# Swapping side chains on a minibinder against a DNA glycosylase

Our target is the bifunctional DNA-formamidopyrimidine glycosylase/DNA-(apurinic or apyrimidinic site) lyase from Acidimicrobiales.

Target sequence: MVPVSRSLSRGGSGGGETVWAASLRTWLRVPELPEVETIRRQLRSEIINQTVVRAGSHESQKFLPAREIMGRRFTELTRRGKYLIAECDGHKELIVHLGMTGQLLIDRGEQGSTMLDQYQRAWWSLDNGKTVVFRDVRRFGRIAVVDKGDYSQIPTLRDMGPEPFSAELTGDEVWRRTRGRTRRIKTQLLSQRLIAGVGNIYADEALFIARINPSLRSISGPQAQRLLDAVRTVLSEAIERGGTTLRDYRNLEGEGSNQHHLKCYGRGGQVCFVCAATLRSRIIDARTTTWCPQCQAR

Starting minibinder: MIIDFSFFLALGKKYQEEMYKSLGLDVSESEIDSGLVDISNKEYLKSDDFQDKMGDFAIAHNDTEQFFDLYEDIMKKLE

Modelled complex:
Amino acid sequence: MVPVSRSLSRGGSGGGETVWAASLRTWLRVPELPEVETIRRQLRSEIINQTVVRAGSHESQKFLPAREIMGRRFTELTRRGKYLIAECDGHKELIVHLGMTGQLLIDRGEQGSTMLDQYQRAWWSLDNGKTVVFRDVRRFGRIAVVDKGDYSQIPTLRDMGPEPFSAELTGDEVWRRTRGRTRRIKTQLLSQRLIAGVGNIYADEALFIARINPSLRSISGPQAQRLLDAVRTVLSEAIERGGTTLRDYRNLEGEGSNQHHLKCYGRGGQVCFVCAATLRSRIIDARTTTWCPQCQAR
Amino acid sequence: MIIDFSFFLALGKKYQEEMYKSLGLDVSESEIDSGLVDISNKEYLKSDDFQDKMGDFAIAHNDTEQFFDLYEDIMKKLE
């Protein structure tokens, strides 16, 4: 029992995670595009034009790259799919994938860097006195430092499909990317090769709104356009709401709010808001999938 | 101890073979067919190496949710 108090069950005595609540935080066990974009916006204002005066990491080979931006100044923070990309001077980029349990936090120095020592995997102390901390309980997150734009060593980033909000992406392009594939459309969507940044939550939501059965192995041109429109809608609404936070029994405060607006994901056995049919839920291609059998008929 | 990988049977034999190799697990044909794998080296399952290999495979295949659930199940059985 790491905490002496029984903090896991109660959110604690009073403020709970006040130190963490004063910092950028919030998520969410499975960050998708909206959650990563929310973090990007919050973190950008904290790091832009700041110089890394110390860079440290856990001794693991997975986190040692974090040390390579020692002395560099952050010039921009962008996102590609579920990847955060922090541009640095010197033609370098710091690449961060949050994995499953990754969190980016701002430590203002008063607490030091040791709050949960085992889970603090990387840190970057800035010349403004703040420290960016990467915490990752399960170590599914990844950190890399690359030359600007050189993603040859990161195939999932190199080969990633188009950004959903790109003005150049059309329903015809989405349709062309689905042609000749044998996998189910939800699986294609999750691959990051059709549209970047869509995970399990927003795939179910988008397919529901587009009225597309998740098990279809091919879709029409009009269906592809509806899918793109639905993806854009669900992602933009989720971003406006600060993302989707799935609550645990500790009921953490300061969360995103999109979980209160989900129409399909996690609602198996409940009534469809559109047609009153009972939503079905099954494991399809190793993923829990929810859909309306009426609205999303094959 | 018996670890249940049967969740991944639906993804096909090639996926499973790549998964076990990537995780550093030497599995028999019958274990691949059932998805029930007997792993005697509990210290390896607890190691950072095993955890990192799971994360690597999960990210490479965009399966982080499924591998998170698997890893949580493994950790519960080790305790």

Nothing here is measured: every structure and every change in binding is a model's prediction.

## Round 1: Q66→S and F68→Y

Let's begin in the binder's sixth helix. Q66 rests against target A286 and hydrogen-bonds to its backbone, while F68 lies against target M100, T101 and R138.

The pair is computed to be favorable and gives us the current lead. Serine keeps the hydrogen bond, tyrosine also reaches target F140, and binder E65 settles against target M100 and N200. Broader aromatic packing may help, though we can't separate the swaps.

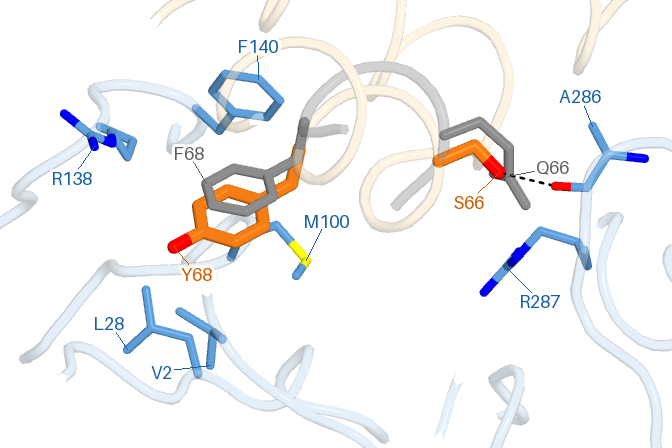
F68→Y and Q66→S near target M100, R138, F140 and A286, with old side chains gray, new ones orange and target residues blue. Here and below, any dashes link polar atoms that lie close in one sampled model; only those that persist from model to model count as bonds in the text.

## Round 2: F8→G and E65→S

Binder F8, in the first helix, touches target A286. Binder E65 meets target V30 and M100, hydrogen-bonds to N200 and forms a salt bridge with R287.

Computed binding goes down, so we keep neither swap. Glycine makes no lasting contact, and serine retains only target M100. Losing the ring, the glutamate's reach and charge, or both could explain the decline.

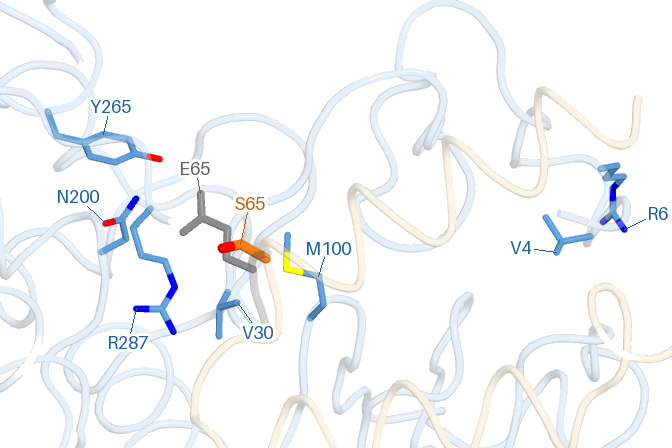
E65→S near target V30, M100, N200 and R287.

## Round 3: Q51→L and Y68→S

In the fifth helix, binder Q51 lies along target R138 and R139, hydrogen-bonding to the R138 backbone. Binder Y68 covers target M100, T101, R138 and F140.

This variant is predicted to bind more weakly, and the current lead stands. Leucine only grazes target R139 and F140, and its side chain cannot hydrogen-bond. Serine touches target M100 and hydrogen-bonds to R138, but is probably too small to replace a ring.

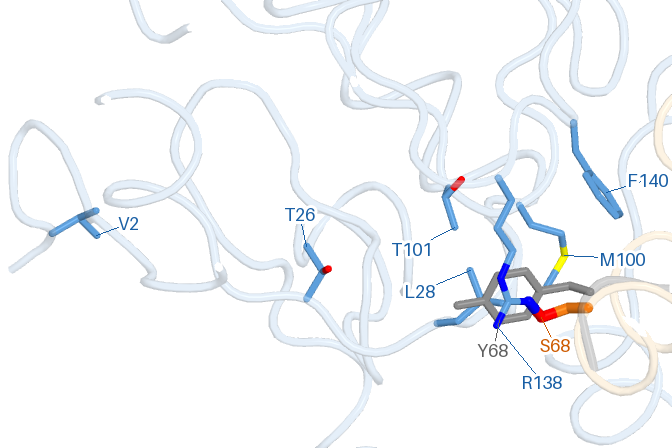
Y68→S near target M100, T101, R138 and F140.

## Round 4: D52→T, E65→K, Y68→L and E72→D

Consider the charges here. Binder D52 pairs with target K62 and R139, binder E65 with target R287, and binder E72 with target R138. Binder Y68 occupies the patch around target M100.

The combination is computed to be strongly unfavorable, and we drop it. The model can no longer place the binder reliably, so there are no new contacts to read. Removing acids and adding a lysine plausibly suits this positively charged surface poorly.

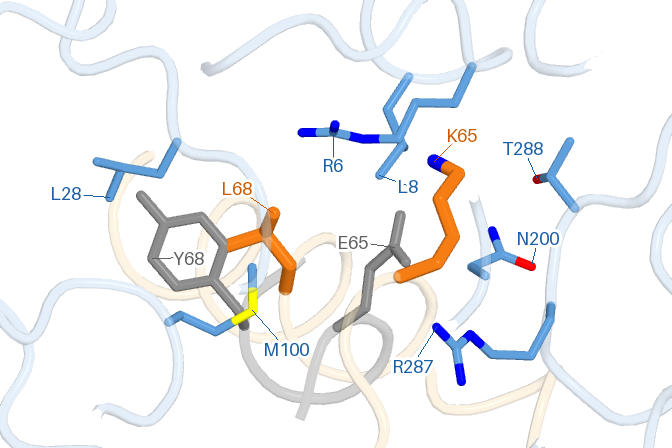
E65→K and Y68→L, overlaid on the earlier pose, near target M100, N200 and R287.

## Round 5: L11→F, D52→E, G55→K and I59→E

Binder L11 touches target D285, and binder D52 pairs with target K62 and R139. The backbone of binder G55 hydrogen-bonds to target R142, while binder I59 leans on target H97 and R142.

Computed binding falls sharply, leaving the current lead in place. No trustworthy arrangement of the complex emerges. Lysine may crowd the space at position 55 and repel the target's arginines, but any of these swaps could contribute.

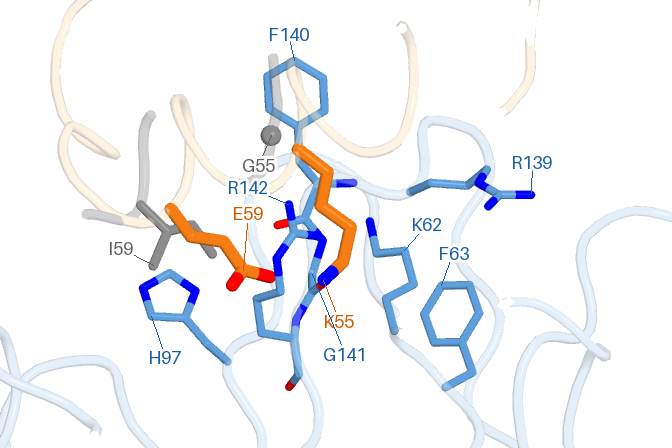
I59→E and G55→K, overlaid on the earlier pose, near target H97, F140 and R142.

## Round 6: F7→I and D48→E

Binder F7 sits against target A286, and binder D48 forms a salt bridge with target R139.

Together the swaps are predicted to be beneficial, and both join the current lead. Each new residue keeps its predecessor's partner, while binder D52 loses its salt bridge to target K62. The contacts don't explain this gain.

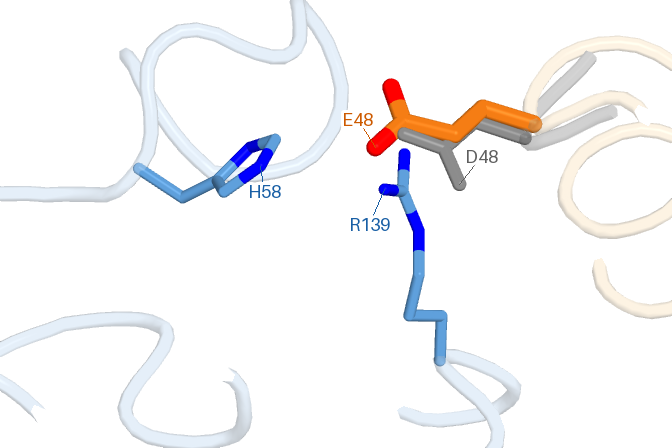
D48→E beside target H58 and R139.

## Round 7: E65→D

In the current lead, binder E65 touches target V30 and hydrogen-bonds to target N200. The swap preserves its charge and shortens it by one carbon.

The change is predicted to be deleterious, so glutamate stays. Aspartate merely brushes target V30, M100, N200 and Y265, and the hydrogen bond disappears. Because this swap comes alone, we can infer that reach matters here.

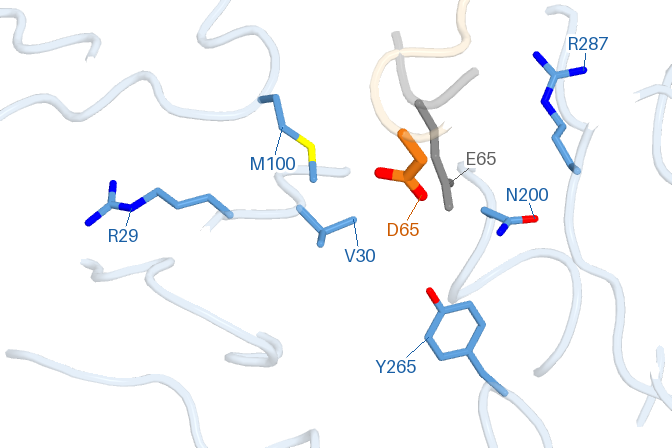
E65→D near target V30, M100, N200 and Y265.

## Round 8: G55→I

Binder G55, in the fifth helix, makes only glancing contact with target F140 and R142. What happens when it gains a branched side chain?

The variant is predicted to bind far more weakly and is set aside. The model finds no dependable placement for it. Glycine probably lets the helix lie close to the target, a reading that also fits the lysine variant in round 5.

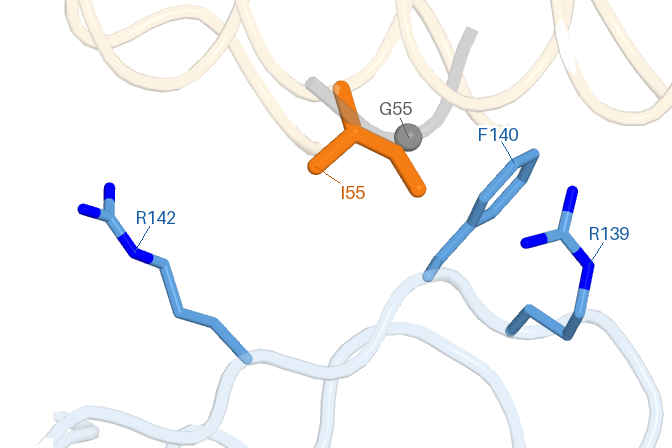
G55→I near target R139, F140 and R142.

## Round 9: D52→W, S66→Y, Y68→I and Y71→Q

Binder D52 contacts target S60, K62, R139 and R142, and binder S66 hydrogen-bonds to the backbone of target A286. Both binder tyrosines lie against target R138 and F140, with Y68 also covering M100 and T101.

This set is predicted to be severely deleterious, and none of it carries forward. The binder's position becomes uncertain. Added bulk at 52 and 66, the lost charge and the missing tyrosine rings are all plausible causes.

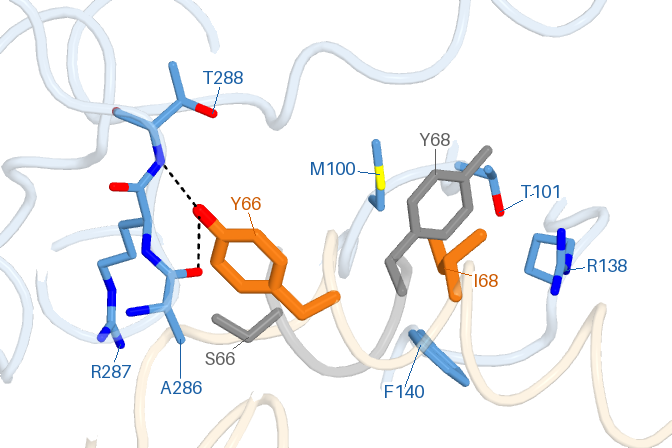
Y68→I and S66→Y near target M100, R138, F140 and A286.

## Round 10: D63→M

At the start of the sixth helix, binder D63 lies against target R287 and forms a salt bridge with it.

Computed binding goes up, and methionine enters the current lead. It nestles against target A286 and R287. Elsewhere, binder I7 picks up target I283 and binder I59 picks up target R142, though binder Y71 leaves target F140. Nonpolar packing on this stretch is apparently worth more than the charge pair.

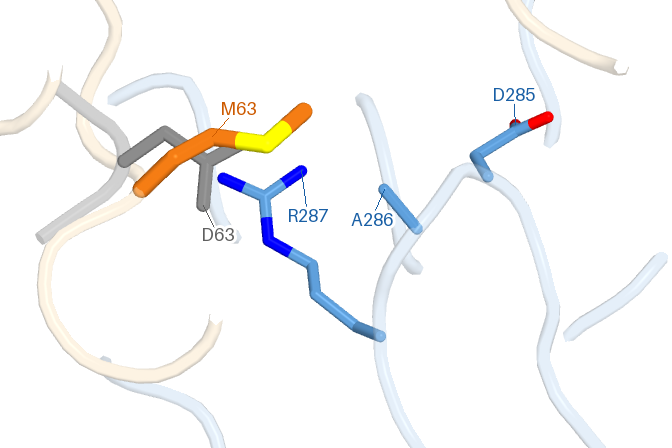
D63→M beside target D285, A286 and R287.

## Round 11: L9→N, A10→G, A60→D and F67→L

Binder L9 has no stable contact with the target. Binder A10 and A60 just skim target D285 and T156, respectively, while binder F67 rests on target F140.

The variant is predicted to bind more tightly and becomes the current lead. D60 forms a salt bridge with target R142 and sits against T156. N9 stays off the interface, G10 and L67 touch it only lightly, and binder I7 gains a backbone hydrogen bond with target A286. The salt bridge is an appealing explanation, but no variant isolates it.

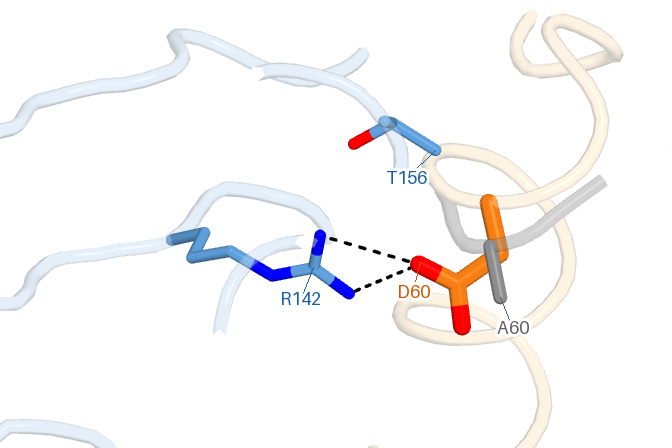
A60→D beside target R142 and T156.

## Round 12: L67→A

Binder L67 only grazes target F140, and this swap trims its side chain to a methyl group.

The effect is predicted to be neutral, so we keep leucine. Alanine makes the same faint contact, suggesting that leucine's extra carbons add little to the interface.

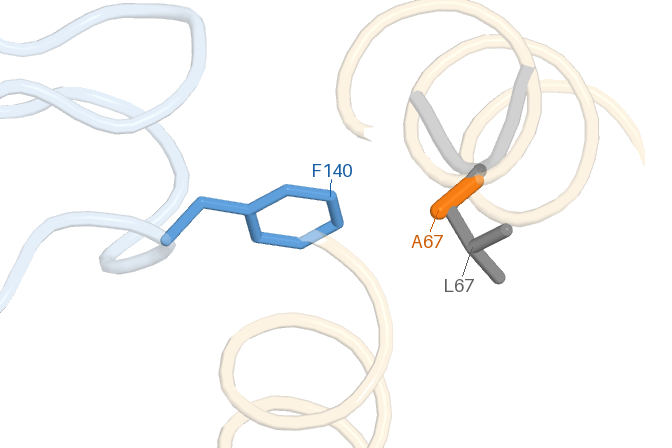
L67→A beside target F140.

## Round 13: I7→Q and G10→S

Binder I7 touches target I283 and A286, sharing a backbone-to-backbone hydrogen bond with the latter. Binder G10 brushes target R183 and D285.

Computed binding is essentially unchanged, and the current lead stays. Glutamine keeps the contacts with target A286 but loses I283, while serine hydrogen-bonds to target D285. The gain and loss may cancel, or both may be minor.

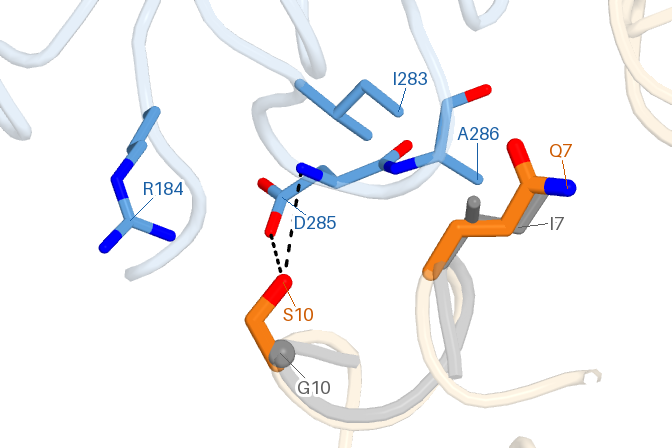
I7→Q and G10→S near target I283, D285 and A286.

## Round 14: E48→L

Binder E48 lies along target R139 and pairs with its charge.

This swap is predicted to be neutral and isn't kept. Leucine still touches target R139, without the salt bridge. Meanwhile, binder L67 settles onto target F140, and binder D69 pairs with target R247. Either the charge at 48 is dispensable or these new contacts compensate.

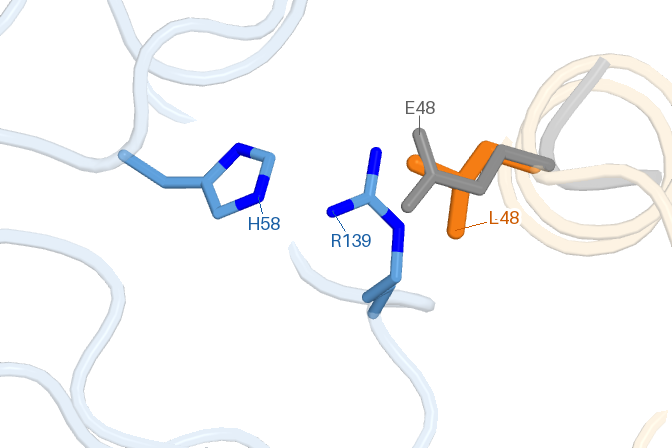
E48→L beside target H58 and R139.

## What this target wants from a binder

The best design overall comes from round 11 and is predicted to bind far more tightly than the start. It carries F7→I, L9→N, A10→G, D48→E, A60→D, D63→M, Q66→S, F67→L and F68→Y.

Final sequence: MIIDFSIFNGLGKKYQEEMYKSLGLDVSESEIDSGLVDISNKEYLKSEDFQDKMGDFAIDHNMTESLYDLYEDIMKKLE

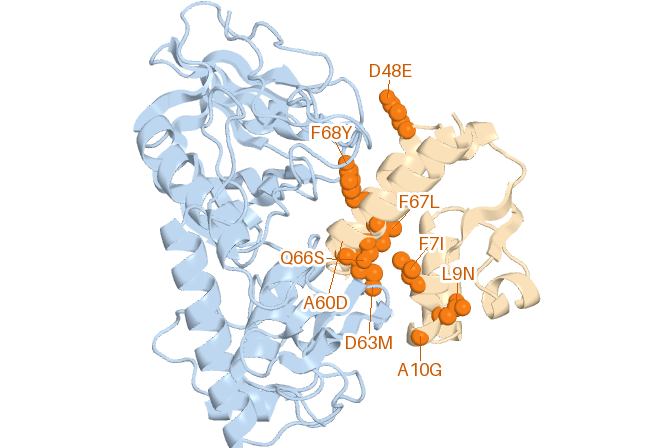
The final complex, with the target pale blue, the binder pale orange and side chains that differ from the start as orange spheres.

So what should we take away? The predictions favor a binder whose fifth and sixth helices carry the interface, presenting acids to a basic surface. Binder D52, D56, D60 and E72 meet the target's K62, R138, R139 and R142, although none of these acids is tested alone. Binder I59, Y68 and Y71 supply packing around target H97, M100 and F140, and the small, polar binder S66 holds the backbone of target A286.

The clearest predicted preferences come from single swaps: glycine at binder position 55, methionine over aspartate at 63, and the full length of glutamate at 65. Positions 48 and 67 look more tolerant. The predictions argue against adding bulk at 55 or shortening 65 and, less certainly, against removing the ring at 68 or replacing the aspartate at 52.